The target is an HPr family phosphocarrier protein from Domibacillus.

Target sequence: MTMLQKQIVVGLDPGLESRAASHFVQKASSFSSDILLIKNEKKVAAKSIMGIMASAIRQGDNVTLITNGQDEEKAIHVLGGILTSGFDK

Starting nanobody, numbered sequentially along the chain: EVKLVESGGGLVQPGGSLRLSCAASGSIFIFQEMGWYRQTPGKQRDLVADIASDGRTLYGDSVKGRFTISRDNTKNTVYLQMNSLKPEDTAVYYCYGFFSSRTMYWGQGTQVTVSS

A model of the two together, with the target as the first chain:
């Protein structure tokens, strides 16, 4: 079993919209792992631009981040950090 | 093996136009999304445009109204028409294709330079 998951309260202000969403998706796409976000029991592929934009994930939302693959540990730490604390300016 | 091959990049004067193409070979499936990111040295890749297999489009704010993305599913090819080019559009443009809610395929990049 190599899958990892982490429950996150989104700290990224204002969340995954516009440029932040596109940068999050680009970063997610740099990993070989499968990467999912779950909000309100709805699954979203972290590598889908359309999916992430439609997900309406905002600051304060509770999401589950799931990573599964060779680099799942790096993926969950990097992407979890972005969701919790945001990008550096 | 799936390969994405970009073409159409080059040098153009400000105000000019270029059309980028990206064809997928080795694929028997239609990508759920295809599109373009661009990168200038020392910066993160930024979304330029994304197009879904059903034709829905999304553009980065800096290119709206100037760039148009389209795709031909029968040729498994995505196009980017770039009009009213500015020096700020200078970048390496990377084609991508997204399939099966899992896999992102990337092209090798093509240089676009907007300079007088």
């Amino acid at each position: 079993m190599t899958m990892l998951q982490k429950q996150i309260v989104v700290g990224l202000d204002p969340g995954l919209e516009s440029r932040a969403a596109s940068h999050f998706v680009q970063k997610a796409s740099s990993f070989s792992s499968d990467i999912l976000l779950i909000k309100n029991e709805k699954k979203v592929a972290a590598k889908s631009i359309m999916g992430i934009m439609a997900s309406a994930i905002r600051q304060g939302d509770n999401v589950t981040l799931i990573t599964n693959g060779q680099d799942e540990e790096k993926a969950i730490h990097v992407l979890g950090g972005i969701l919790t604390s945001g990008f550096d300016k | 093996e799936v390969k994405l091959v970009e073409s159409g990049g080059g040098l153009v004067q400000p105000g000019g136009s270029l059309r980028l193409s990206c064809a997928a070979s080795g694929s028997i499936f239609i990508f759920q999304e295809m599109g373009w990111y661009r990168q200038t040295p020392g910066k993160q890749r930024d979304l330029v445009a994304d197009i879904a297999s059903d034709g829905r489009t999304l553009y980065g704010d800096s290119v709206k109204g100037r760039f148009t993305i389209s795709r031909d599913n029968t040729k498994n090819t995505v196009y980017l028409q770039m009009n009213s080019l500015k020096p700020e559009d200078t970048a390496v443009y990377y084609c991508y294709g997204f399939f099966s809610s899992r896999t992102m395929y990337w092209g090798q990049g093509t240089q676009v330079t907007v300079s007088s």

All structures and binding effects described here were computed, and none were measured.

The first design combined D50S and L58A in CDR2 with F98W in CDR3. D50 had rested against target I49, L58 against target I49 and M53, and F98 against target K47 and S48. The modelled interface was essentially unchanged, so the starting nanobody remained the current lead. S50 shifted to target M50, A58 made only faint contact, and W98 added target A45, so losses and gains may have balanced.

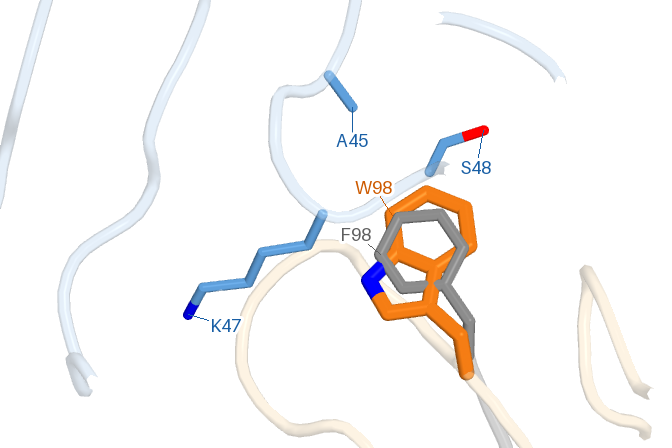
F98W beside target A45, K47 and S48, with the old side chain gray, the new one orange and target residues blue. Only one of the repeated predictions is pictured each time, with dashes for its possible hydrogen bonds; the discussion ignores those that don't recur across predictions.

Next came E33D, R56I and S101T. E33, in CDR1, had hydrogen-bonded to target S48 and the backbone of target I49 and M50. R56, in CDR2, had lain against target M50, and S101, in CDR3, had grazed target A45. The swaps were predicted to destabilize the complex severely, and no reliable pose emerged. Aspartate may be too short for glutamate's hydrogen bonds, though the other swaps could have contributed.

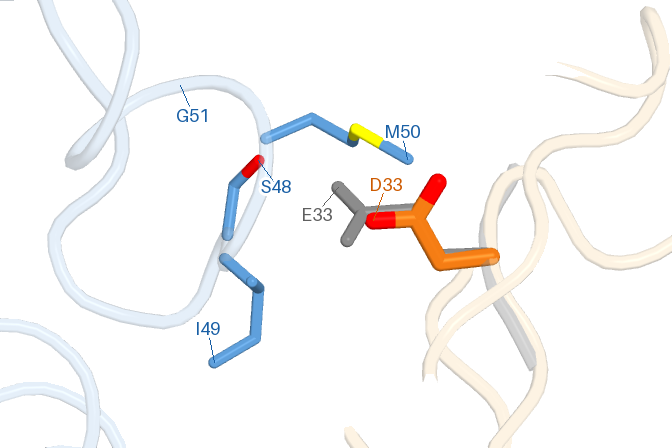
E33D overlaid on the earlier pose, near target S48, I49 and M50.

R102A removed a CDR3 arginine that formed a salt bridge with target D34 and a backbone hydrogen bond to target K47. The modelled interaction held steady, and the swap was not kept. A102 retained that hydrogen bond and made a backbone bond to target D34, perhaps compensating for the lost charge pair.

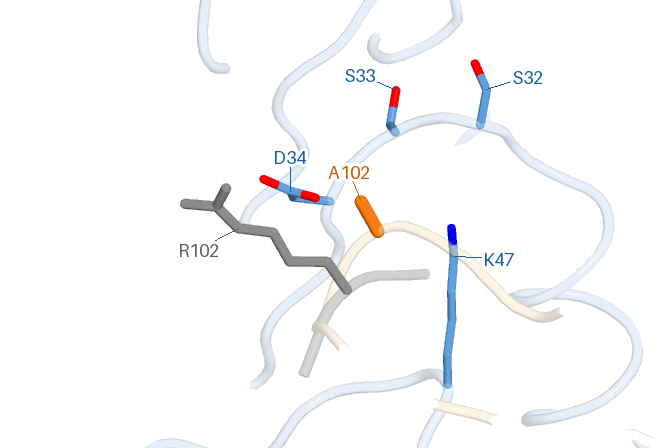
R102A near target D34 and K47.

E33V, R56F and L58G replaced residues covering target S48, I49, M50 and M53. The modelled interface deteriorated sharply, leaving no dependable pose. Valine's side chain cannot hydrogen-bond and glycine offers little packing, but the effects could not be separated.

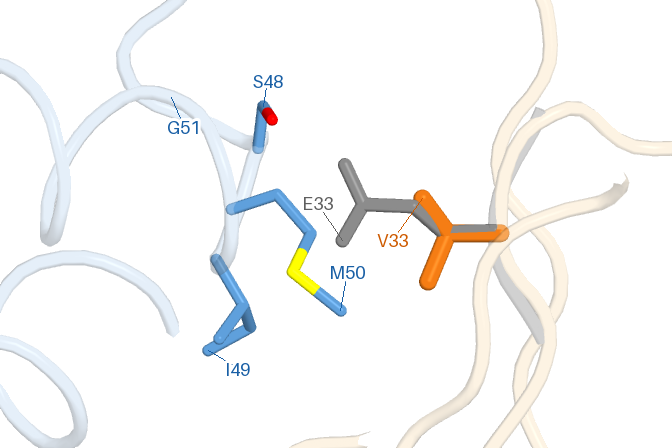
E33V superimposed on the earlier pose, beside target S48, I49 and M50.

D50Y, Y96H and R102Y altered the contact with target I49, a glancing CDR3 touch on that same residue, and the salt bridge to target D34, respectively. The modelled interaction got weaker. Y50 reached target I49 and M50, but H96 had no steady partner and Y102 only brushed target D34. Framework contacts with target H23 and Q26 were also lost, suggesting that the new rings shifted the fit.

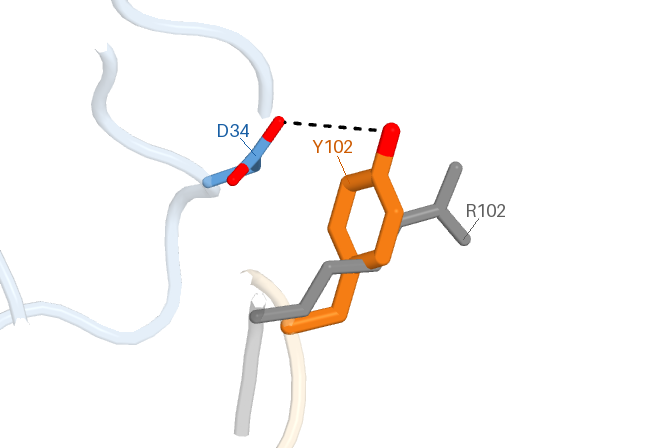
R102Y beside target D34.

L58M alone exchanged the leucine on target I49 and M53 for a more flexible chain. It was predicted to destabilize the complex. M58 moved from target I49 to M50, while binder E33 lost its bond to the target M50 backbone and binder D46 its bond to target H23. That small rearrangement probably outweighed the new packing.

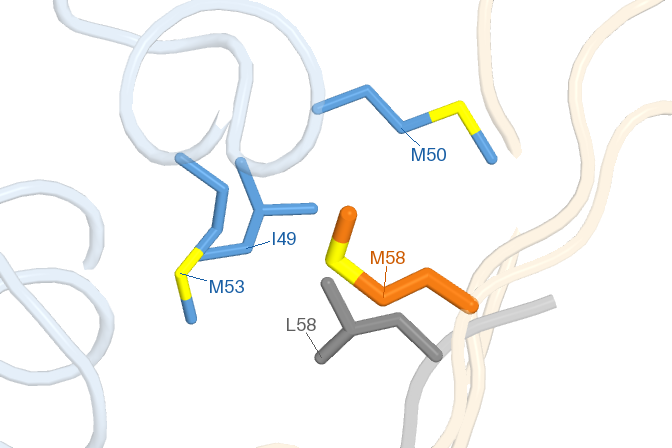
L58M among target I49, M50 and M53.

The following design paired L58M with R56F and T57I, whose original residues had respectively packed against and skimmed target M50. The modelled interaction got much weaker, with no trustworthy pose. The drop exceeded that of L58M alone, implicating at least one of its companions.

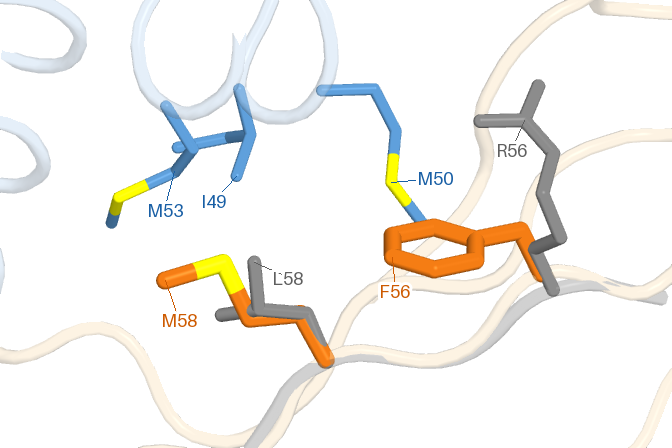
L58M and R56F laid onto the earlier pose, near target I49, M50 and M53.

E33R, D50F and L58F changed the hydrogen-bonding partner of target S48 and the residues resting on target I49. A large destabilization was predicted, and the pose became uncertain. Reversing the charge at binder position 33 was a plausible cause, as was crowding from the paired rings.

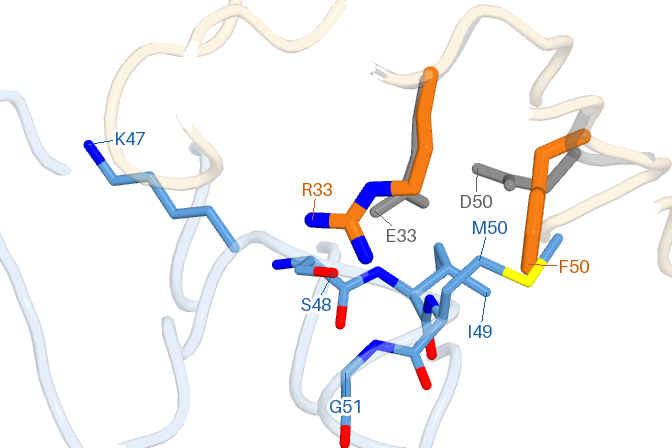
E33R and D50F placed on the earlier pose, beside target K47 through G51.

L58F was then tried alone, again replacing the leucine on target I49 and M53. The modelled interface improved, and this design became the current lead. F58 packed on target I49 and S22. In the framework, Y37 gained a hydrogen bond to target S29 and L47 a backbone bond to target Q26, although Q44 lost its bond to target H23, and in CDR1 E33 lost its bond to the target M50 backbone. The rigid ring apparently seated the nanobody differently against the target helices.

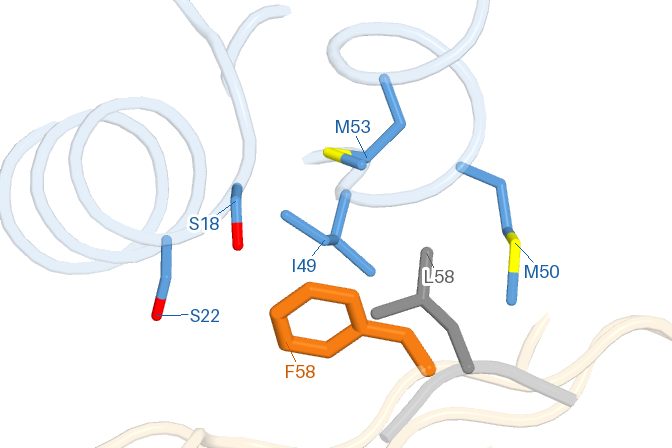
L58F among target S18, S22, I49, M50 and M53.

On this background, E33Y replaced the glutamate that bonded to target S48 and lay against target M50. The swap was predicted to destabilize the complex greatly, and no convincing pose remained. As a lone change, it showed that this position mattered, probably because a bulky neutral ring cannot reproduce the carboxylate's hydrogen bonding.

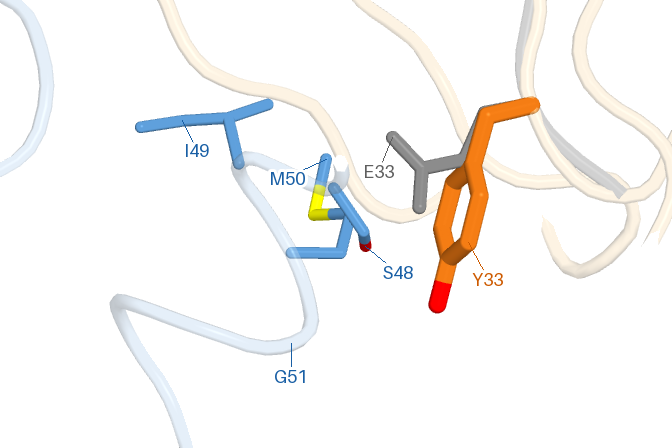
E33Y overlaid on the earlier pose, near target S48, I49 and M50.

F31L in CDR1 accompanied F98L and T103R in CDR3. Only F98 had steady contacts, with target A45 and S48. The modelled interaction stayed about level, and the current lead stood. L98 packed on target K47 and S48 while L31 and R103 found no lasting partner, suggesting that leucine could substitute for the ring.

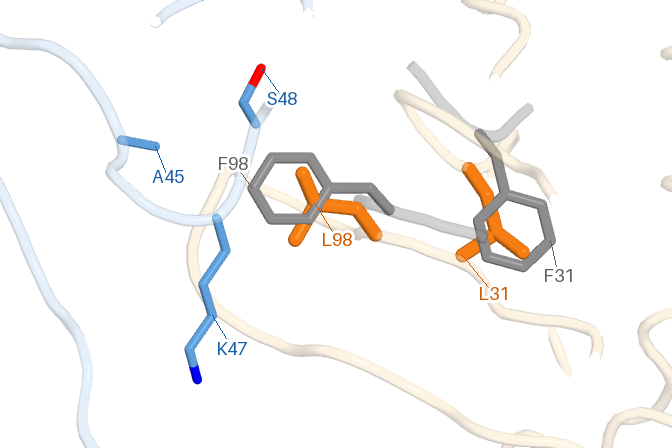
F98L and F31L, with target A45, K47 and S48.

T103R by itself replaced a threonine with no steady target contact. Predicted stability hardly moved, and the swap was set aside. Binder F98 picked up target K47, but the arginine still engaged nothing, which likely explained its indifference.

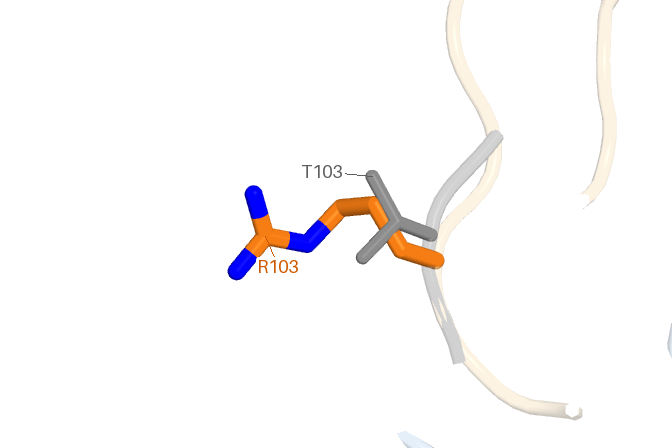
T103R, with no target residue close enough to be drawn.

F98L, S101G and R102A reworked CDR3, where F98 had touched target A45 and S48, S101 had grazed target A45, and R102 had paired with target D34. Together they were predicted to stabilize the complex, and all entered the current lead. L98 lay on target K47 and S48, A102 packed on target D34, and G101 still only skimmed target A45. Smaller side chains may have let the loop settle, but the contacts did not clearly explain the gain.

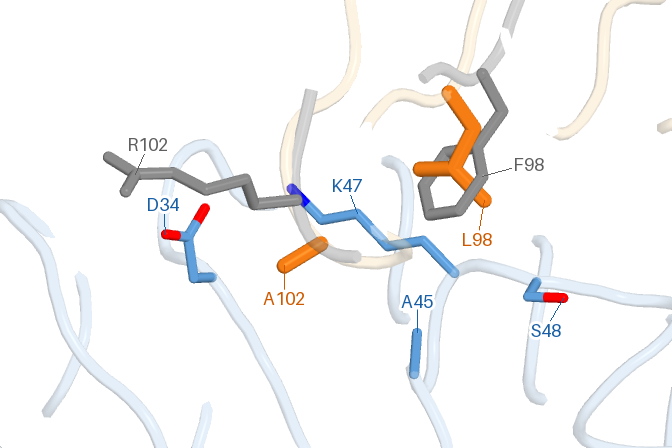
F98L and R102A beside target D34, A45, K47 and S48.

L98F, F99D and A102L followed. L98 had packed on target K47 and S48, A102 on target D34, and F99 on nothing consistently. The modelled interface deteriorated badly, without a credible pose. Added bulk at binder positions 98 and 102 may have crowded the loop, though no swap was isolated.

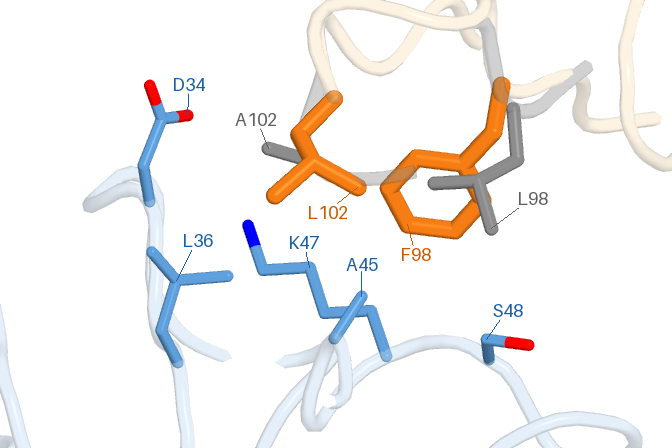
L98F and A102L superimposed on the earlier pose, near target D34, L36, A45, K47 and S48.

Another design combined Q32N in CDR1 with F99D and T103R. Q32 and F99 had lacked steady contacts, and T103 now just brushed target D34. The modelled interaction got stronger, making this the current lead. R103 formed a salt bridge with target D34 and A102 moved to target A45, while N32 and D99 had no steady partners. Since T103R had earlier been neutral, its bridge probably depended on the remodelled loop or the accompanying swaps.

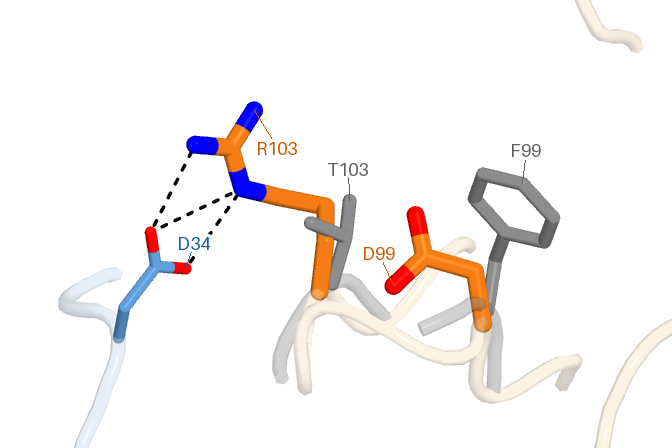
T103R and F99D, with target D34.

R56T, L98F and R103T changed the residues on target M50, on target K47 and S48, and on target D34, respectively. They were predicted to destabilize the complex markedly. T56 and F98 kept those contacts, but T103 lost hold of target D34 and A102 left target A45. The missing salt bridge was a likely contributor.

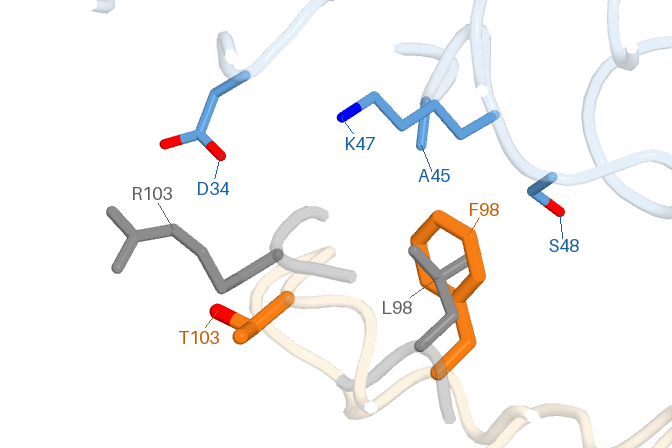
L98F and R103T near target D34, A45, K47 and S48.

E33D, A52S and R56F targeted the cluster around target M50, which E33 and R56 packed against and A52, in CDR2, lightly touched. The modelled interaction weakened drastically, and no pose was well supported. As before, keeping the charge at binder position 33 while shortening its reach may have broken the bond to target S48, although R56 was also lost.

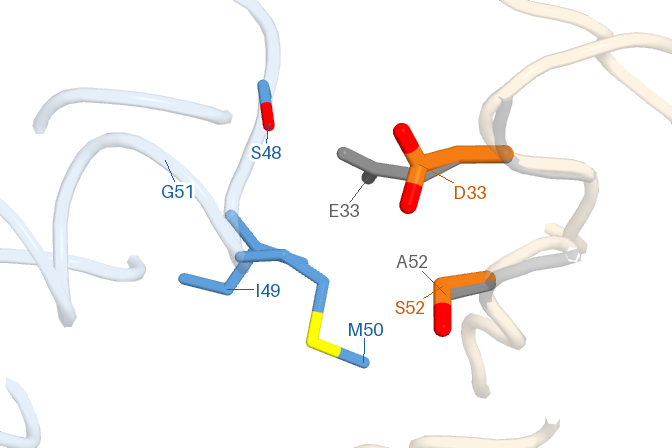
E33D and A52S laid onto the earlier pose, beside target S48, I49 and M50.

E33F, F58L and R103T removed the hydrogen bond to target S48, the ring on target I49 and the salt bridge to target D34. The modelled interface deteriorated steeply, with no reliable placement of the nanobody. Each loss could have contributed, and E33Y suggested that a ring at binder position 33 might suffice.

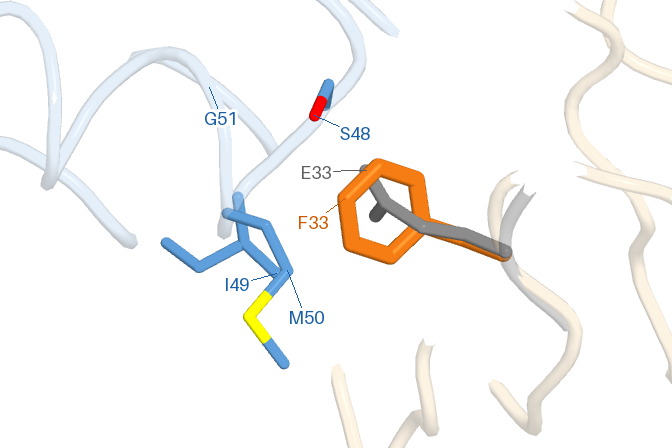
E33F placed on the earlier pose, near target S48, I49 and M50.

R56K, F58M and L98Y replaced residues on target M50, on target I49, and on target K47 and S48, respectively. The modelled interaction got far weaker. Y98 kept its contacts, but K56 only grazed target M50 and M58 moved to target M50 and M53. Framework hydrogen bonds to target Q26, K27 and S29 vanished while older contacts returned, suggesting that the seating associated with F58 had been undone.

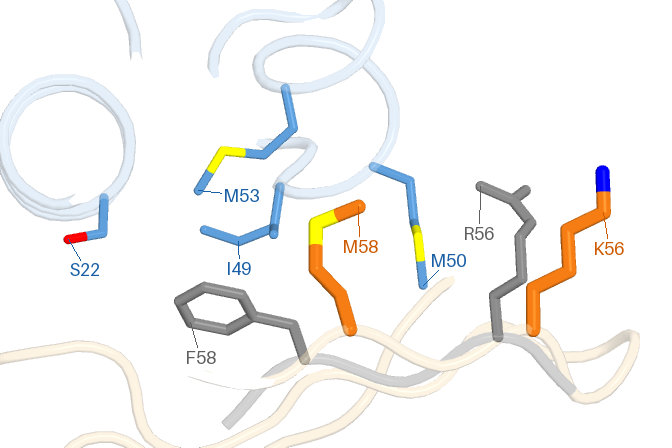
F58M and R56K among target S22, I49, M50 and M53.

The best design overall carried Q32N, L58F, F98L, F99D, S101G, R102A and T103R. Its modelled interface was much improved over the start and was predicted with confidence.

Final sequence: EVKLVESGGGLVQPGGSLRLSCAASGSIFIFNEMGWYRQTPGKQRDLVADIASDGRTFYGDSVKGRFTISRDNTKNTVYLQMNSLKPEDTAVYYCYGLDSGARMYWGQGTQVTVSS

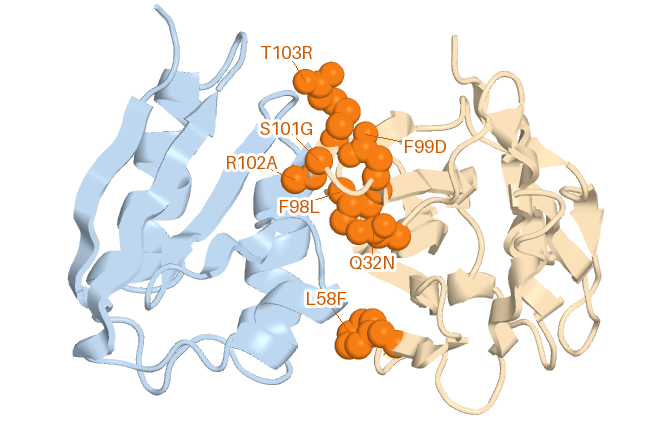
The final complex, with the target pale blue, the binder pale orange and the changed side chains as orange spheres.

The predictions favored a binder that grips target S48, I49 and M50, with glutamate at binder position 33 for hydrogen bonding, phenylalanine at 58 against target I49, and arginine at 56 along target M50. Binder D50 also packed on target I49, while framework Y37, Q44, L47 and D61 supplied polar contacts to target S29, K27, Q26 and R19, respectively. In CDR3, the preferred combination was leucine at 98 against target K47 and S48, small residues at 101 and 102, and arginine at 103 pairing with target D34. The predictions argued against replacing binder E33, placing methionine at 58, or restoring bulk to the trimmed loop. Every design that replaced binder R56 also fared much worse, although that swap was never tested alone.